# Shaping a minibinder against a DUF6916 protein

The target is a DUF6916 domain-containing protein from Alphaproteobacteria: MSDSLVFLTLEDFMPFVGREVLVDATPQPLAIRLDSAVPVIDTGLGQRTPFTLTFSTPWTTLLTEAHYPIQVGKQVAVIHLIPTQTAPGPRRFYHAVFN

The starting design is a 78-residue minibinder: SNARVLQLKPKKASKKNKKEAELFKKVLKKFDGVTDEEIKNGTIEVYEADGTPYYALFVDGMPWEMESSKTIKKLLAQ

Structure prediction before any mutation:
């Protein structure tokens, strides 16, 4: 489950869909692409509508499963990225869940 | 935090890499459901990250599957 220093909603990510965002990574910051932000069916019991994000990198860049500090506009979110199984292609995809 | 980024760099296959690529084919068939025809029509390319060899199957110019030398050995030692 992804954690953040700031409470974020689906609407905070929507402006960045189709754009690159910076990951605070070693040895240097890395740009990754936010490919989608979609809501999950909501029971109405939480404080926000749950949603998922998909990110991607070039095929030769591999992020292992971990929590990554990612700059989203003027905010930093610590996002748990999980590599996904994808169809063959030039990019690797990663899933993040916000409940 | 265990945030890790690996940059896979193409590598010219050594004799050892060619042997490990044959082991990778066994992994593809046993664990990933890749057929003999798909392997025959594809190519296996060698990469390296942090001193560890990685083997990737390309079919029609697209990367399909990849495994490190360490994982290949672990899976086949069972």
């Amino acid at each position: 489950m992804s954690d953040s220093l700031v409470f974020l909603t689906l609407e905070d990510f929507m402006p960045f869909v189709g754009r690159e965002v910076l990951v605070d990574a070693t040895p240097q910051p890395l740009a990754i692409r936010l490919d989608s932000a979609v809501p999950v069916i909501d029971t109405g019991l939480g404080q926000r509508t749950p949603f998922t994000l998909t990110f991607s990198t070039p095929w030769t860049t591999l992020l292992t499963e971990a929590h990554y500090p990612i700059q989203v506009g003027k905010q930093v979110a610590v996002i748990h990225l999980i590599p996904t199984q994808t169809a063959p292609g030039p990019r690797r995809f990663y899933h993040a869940v916000f409940n | 935090s265990n945030a890790r980024v690996l940059q896979l760099k193409p590598k010219k296959a050594s004799k050892k890499n060619k042997k490990e690529a044959e082991l990778f084919k066994k992994v593809l068939k046993k664990f990933d459901g890749v057929t003999d025809e798909e392997i025959k029509n594809g190519t296996i390319e060698v990469y390296e990250a942090d001193g560890t060899p990685y083997y990737a199957l390309f079919v029609d110019g697209m990367p399909w599957e990849m495994e490190s030398s360490k994982t290949i050995k672990k899976l086949l030692a069972q």

The site centres on the target's stretch from W59 to Y68, along with L30 and a loop around P88 and G89 that leads to R92. The binder's first strand runs beside target T60 to L62, paired through backbone hydrogen bonds. Its other strands gather around target W59, and strand 4 also reaches the P88 loop.

All structures and binding outcomes here come from computation, not from measurement. Each step mutates the running best and is compared with it.

## The N-terminal loop and strand 2

Step 1: what does R4N do in the binder's N-terminal loop?

Result: predicted binding is essentially unchanged. The binder's R4 uses its backbone to hydrogen bond with target T64 and Y68. Asparagine keeps those links, adds hydrogen bonding to T64 and rests against A66 and Y68. A short amide suits close polar contacts, yet the extra ones bring no clear gain here. The starting design remains the running best.

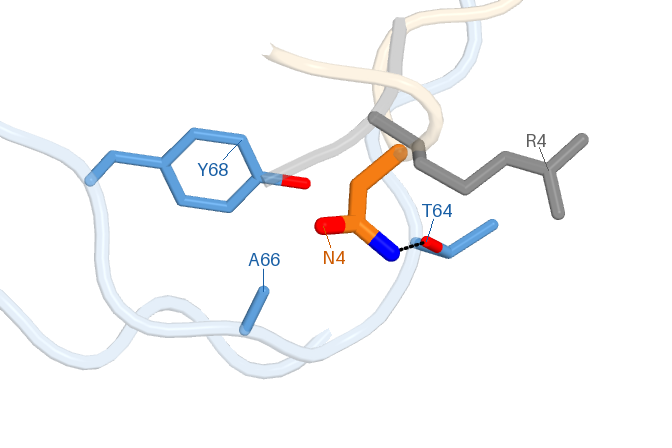
R4N beside target T64, A66 and Y68, with the old side chain in gray, the new one in orange and target residues in blue. The close-ups each come from a single predicted structure, whose polar contacts are dashed; the text counts only contacts that most of the models share.

Step 2: how does the design respond to Y47W in strand 2?

Result: the mutation is predicted to boost binding. Tyrosine at this position lies against target W59, while tryptophan covers both W59 and T60. The broader ring probably buries more of the surface around the target's own tryptophan. Y47W joins the running best.

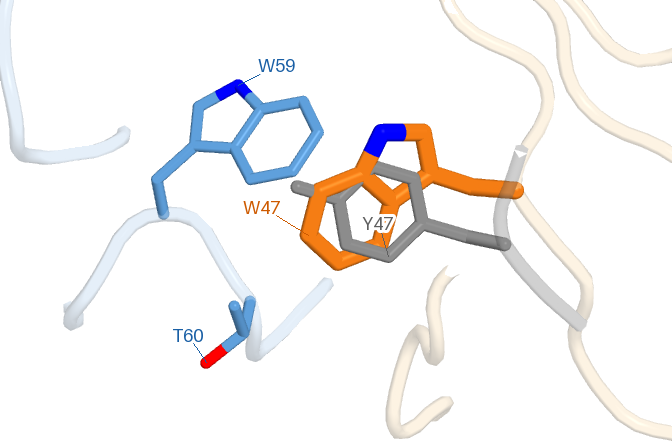
Y47W with target W59 and T60.

## Strand 4 and the N-terminal end

Step 3: what happens with P63I in strand 4?

Result: predicted binding diminishes sharply. The binder's P63 nestles against target W59 and G89, and its backbone hydrogen bonds to Q85 and to the backbone of G89. With isoleucine, no reliable binding arrangement emerges. Both residues are hydrophobic, so proline's compact ring and restricted backbone may be what counts. P63 stays.

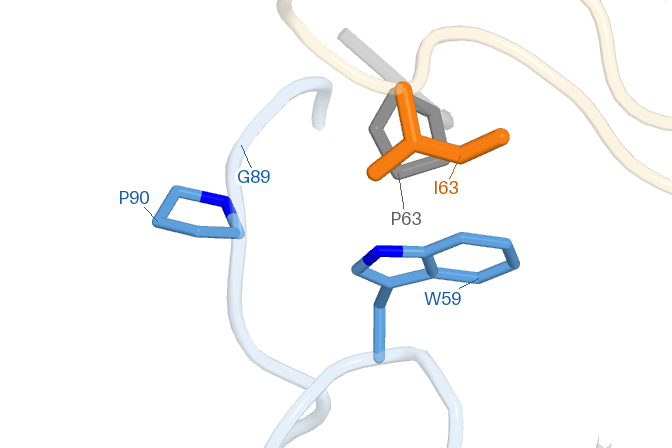
P63I with target W59, G89 and P90.

Step 4: what comes of making A3R, L6R and P63K together?

Result: the trio is predicted to diminish binding greatly, and the binder no longer docks convincingly. In the running best, binder A3 touches target Y68, L6 pairs with and leans on target L62, and P63 sits against W59 and G89. Each mutation puts a long, positively charged side chain where a nonpolar one made contact, which is plausibly costly. Their separate effects cannot be untangled, and none is kept.

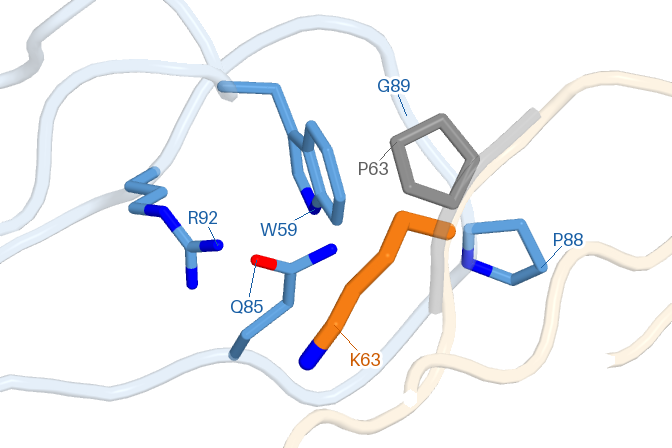
P63K, with the variant laid onto the earlier design's pose, near target W59, Q85, P88, G89 and R92.

Step 5: how does P63V fare?

Result: this mutation is also predicted to diminish binding severely. Valine is closer to proline in size than isoleucine is, but again the complex has no well-defined arrangement. That argues against bulk alone and suggests that the ring shapes the binder's backbone to meet target W59 and G89. The running best keeps its proline.

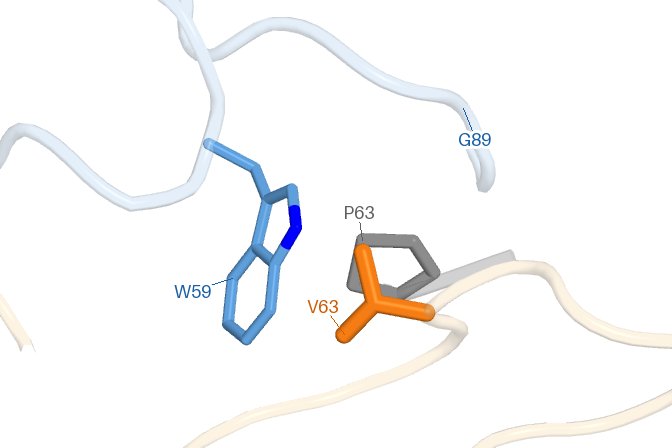
P63V with target W59 and G89.

Step 6: what does R4N do now that the binder carries W47?

Result: this time it is predicted to boost binding. In the current running best, R4 retains its backbone hydrogen bond to target Y68 but lacks the one to T64. Asparagine restores that backbone pairing, bonds further with T64 and packs against A66 and Y68. Meanwhile, binder A3 lets go of target Y68, and binder V5 of target L63.

The asparagine makes the same contacts as in step 1, so the difference may be that it now has a looser attachment to repair. A mutation's value can depend on the rest of the design. R4N is carried forward.

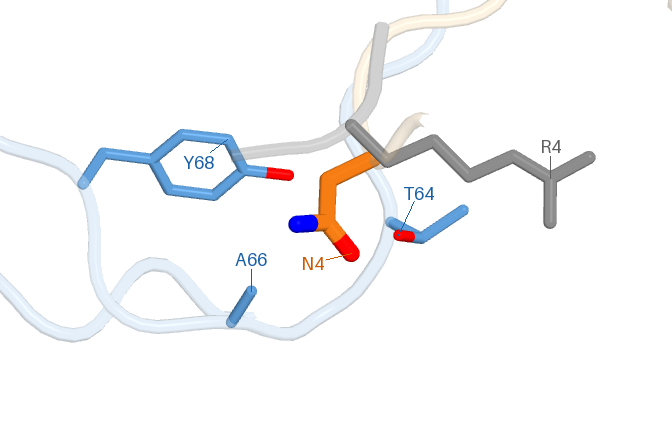
R4N in the W47 background, with target T64, A66 and Y68.

## Facing the target's P88 loop

Step 7: what is the effect of M62L in the binder's strand 4?

Result: binding is predicted to hold about steady. Methionine stretches across target P88, G89 and P90, whereas leucine reaches P88 and G89 only. A proline-rich loop offers a largely nonpolar surface that suits either side chain, and the P90 contact appears dispensable. With no clear gain, M62 remains in the running best.

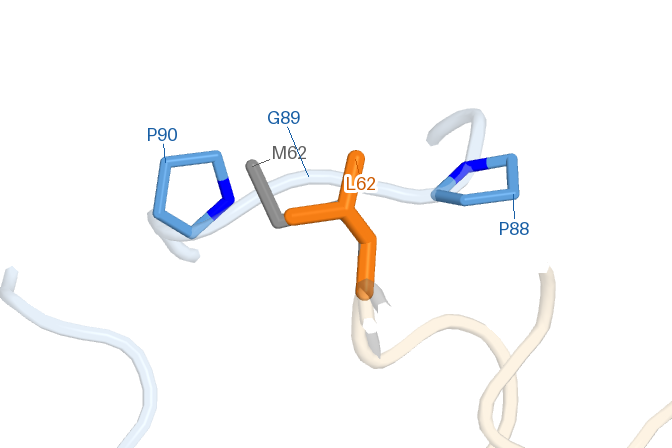
M62L with target P88, G89 and P90.

Step 8: and what of M62V?

Result: valine is predicted to diminish binding. It touches target P88 and G89 just as leucine does, but contacts shift elsewhere. Binder W47 loses target W59 and binder W64 loses target A87, while binder V5 regains target L63. A shorter side chain that branches next to the backbone may change how the binder seats itself. The mutation is dropped.

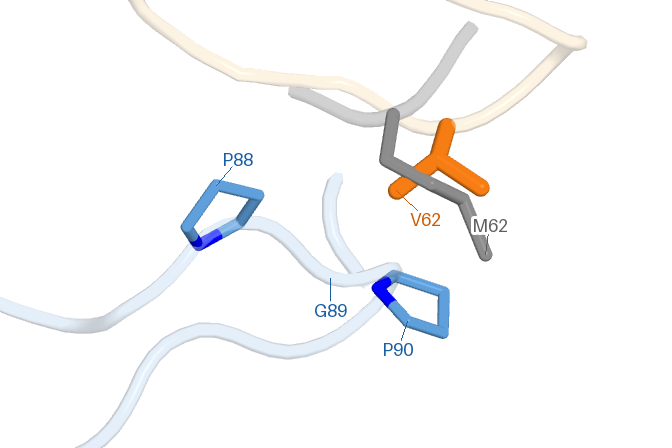
M62V with target P88, G89 and P90.

Step 9: where does M62F leave the design?

Result: predicted binding is diminished. Phenylalanine keeps methionine's contacts with target G89 and P90 but misses P88, perhaps because a rigid ring cannot follow the loop's contour. Taken together, these variants suggest that the position suits a nonpolar side chain of moderate length with some flexibility. The running best is unchanged.

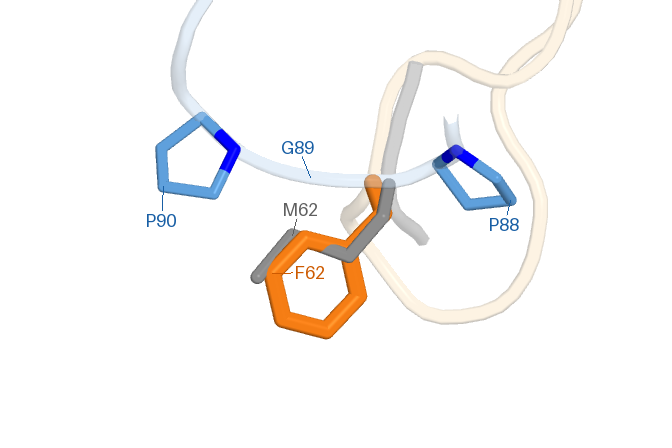
M62F with target P88, G89 and P90.

## Strands 3 and 1

Step 10: what follows from F58L in strand 3?

Result: the mutation is predicted to diminish binding substantially. The binder's F58 rests on target W59, but leucine makes no lasting contact with the target. Binder M62 also slips off target P88, and binder W64 off A87. These wider losses suggest that the aromatic ring helps hold strand 4 in position as well as touching W59. F58 is retained.

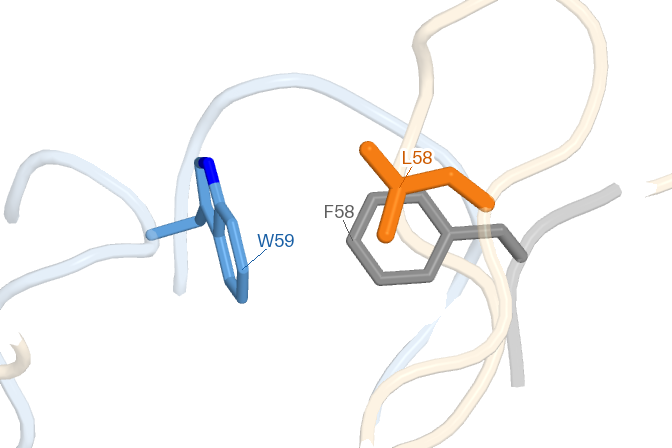
F58L with target W59.

Step 11: how does Y54F, also in strand 3, compare?

Result: there is little predicted change in binding. Tyrosine and phenylalanine both merely graze target L62. The mutation removes only a hydroxyl group, which seems to contribute little at this margin of the interface. The running best keeps Y54.

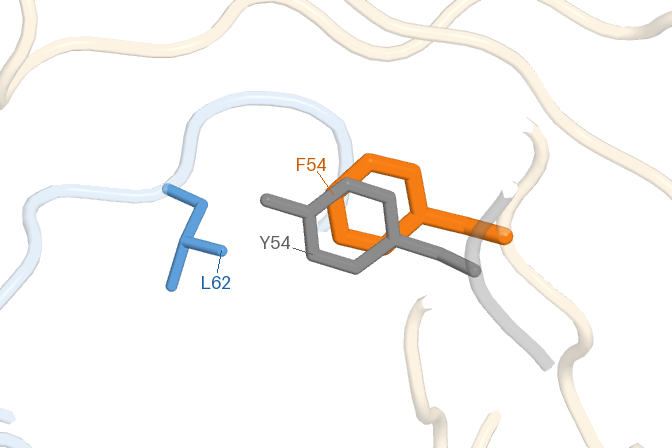
Y54F with target L62.

Step 12: what does Q7M do in strand 1?

Result: a large loss of binding is predicted. The binder's Q7 both packs against target T61 and hydrogen bonds to it. Methionine is similar in length and preserves the packing, but it has no amide to make that bond. The likely lesson is that the threonine needs a polar partner, which nonpolar contact cannot replace. Q7 stays.

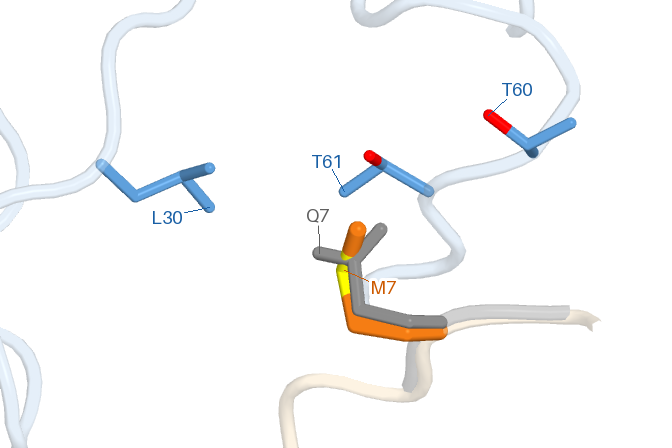
Q7M with target L30, T60 and T61.

Step 13: how do L8F, P63G and W64Y behave in combination?

Result: together they are predicted to diminish binding heavily. Phenylalanine at binder position 8 keeps leucine's backbone pairing and packing with target T60, and also reaches target L62. Glycine at 63 only brushes W59, P88 and G89, giving up proline's close packing and its backbone bond to G89. Tyrosine at 64 holds P88 but loses tryptophan's contact with A87.

Elsewhere, binder Q7 detaches from target T61 and binder W47 from target W59. The outcome is consistent with the earlier replacements of P63, but no single mutation can be blamed. All three are discarded.

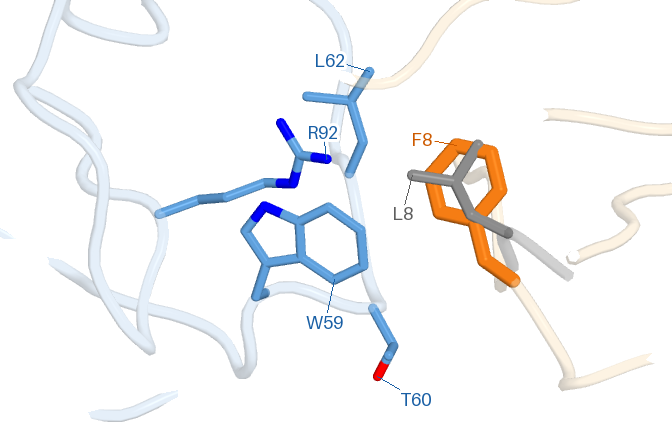
L8F with target W59, T60, L62 and R92.

## The rim and the central strands

Step 14: what is the effect of D32L in a binder loop?

Result: it is predicted to boost binding. Aspartate has no stable contact with the target, and leucine only skims target Q85, so the contacts do not explain the gain. Removing a charge near the rim or changing the binder's own packing might contribute, though both ideas are speculative. D32L enters the running best.

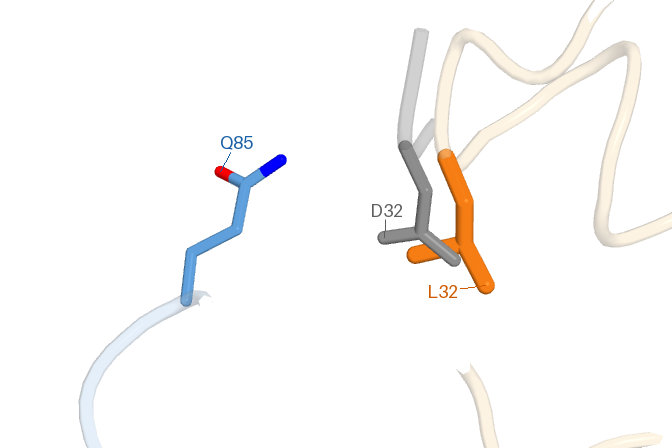
D32L with target Q85.

Step 15: how does the design respond to L8Q in strand 1?

Result: predicted binding diminishes steeply. The binder's L8 packs against target T60 while their backbones hydrogen bond. Glutamine could in principle make the same backbone bond, yet no dependable docked structure is found. A polar amide probably fits poorly where leucine supplies nonpolar packing. L8 is kept.

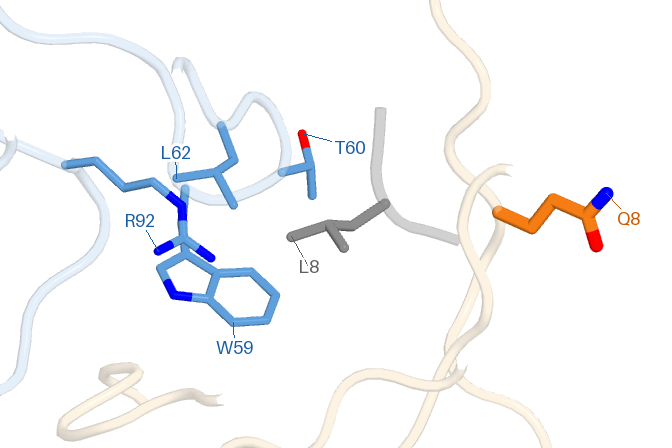
L8Q, with the variant laid onto the earlier design's pose, near target W59, T60, L62 and R92.

Step 16: what happens when L6I, M62L and M66S are combined?

Result: this set is predicted to boost binding. Isoleucine at binder position 6 preserves the backbone pairing and packing with target L62, and its branched shape generally suits a strand. The binder's new L62 covers target P88 and G89 but gives up P90. Serine at 66 still touches W59 and replaces methionine's packing on target R92 with a hydrogen bond, a natural role for a hydroxyl beside arginine.

Around them, binder L8 gains contact with target W59, while binder W64 adds a backbone hydrogen bond to W59 and packs on T86. Binder F58 loses its contact with W59. M62L alone was about neutral in an earlier background, but the gain cannot be assigned to any one mutation. All three are carried forward.

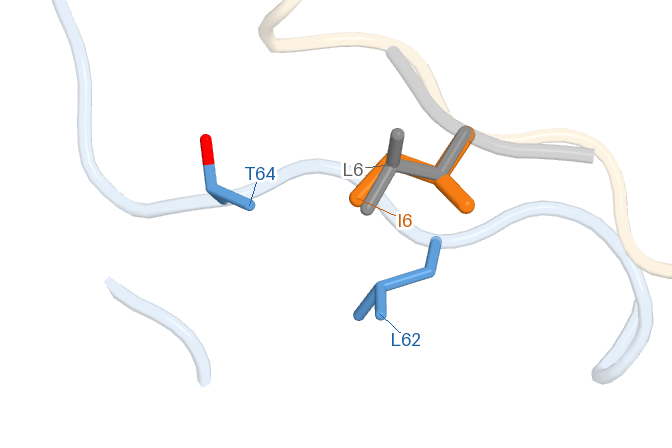
L6I with target L62 and T64.

## The whole interface

The design from step 16 is the best overall. It carries R4N, L6I, D32L, Y47W, M62L and M66S, has a confidently modelled interface, and is predicted to bind far better than the starting design.

Its sequence is: SNANVIQLKPKKASKKNKKEAELFKKVLKKFLGVTDEEIKNGTIEVWEADGTPYYALFVDGLPWESESSKTIKKLLAQ

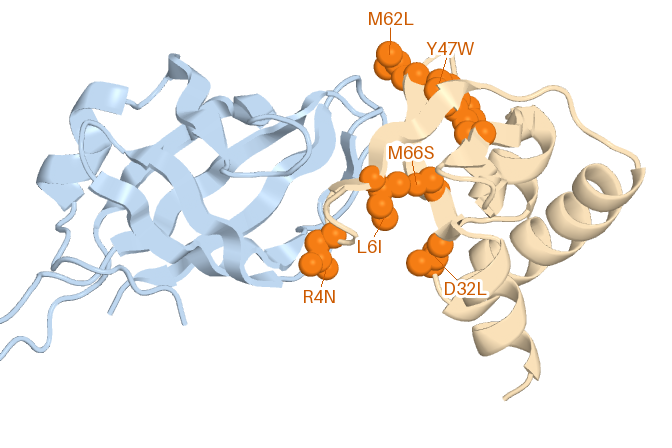
The final complex, with the target in pale blue, the binder in pale orange and the side chains that differ from the start as orange spheres.

## What this target wants

The predictions favor a binder strand paired with the target's backbone at T60, L62 and T64. Along it, they favor asparagine at binder position 4, a hydrogen-bonding glutamine at 7 for target T61, and nonpolar side chains at 5, 6 and 8.

Target W59 is the hub, surrounded by binder L8, W47, A56, P63, W64 and S66. The predictions favor a broad aromatic ring at 47 and proline at 63. Phenylalanine also looks worth keeping at 58, possibly as structural support, since it no longer packs on W59 in the final design.

Against the target's P88 loop, methionine or leucine suits binder position 62, alongside W64. Serine at 66 offers target R92 a polar partner, though it was tried only in combination. Leucine at 32 is favored for reasons that remain unclear.

The predictions argue against replacing the binder's P63, removing the amide at 7, making 8 polar, shrinking 58 to leucine, or placing valine or phenylalanine at 62.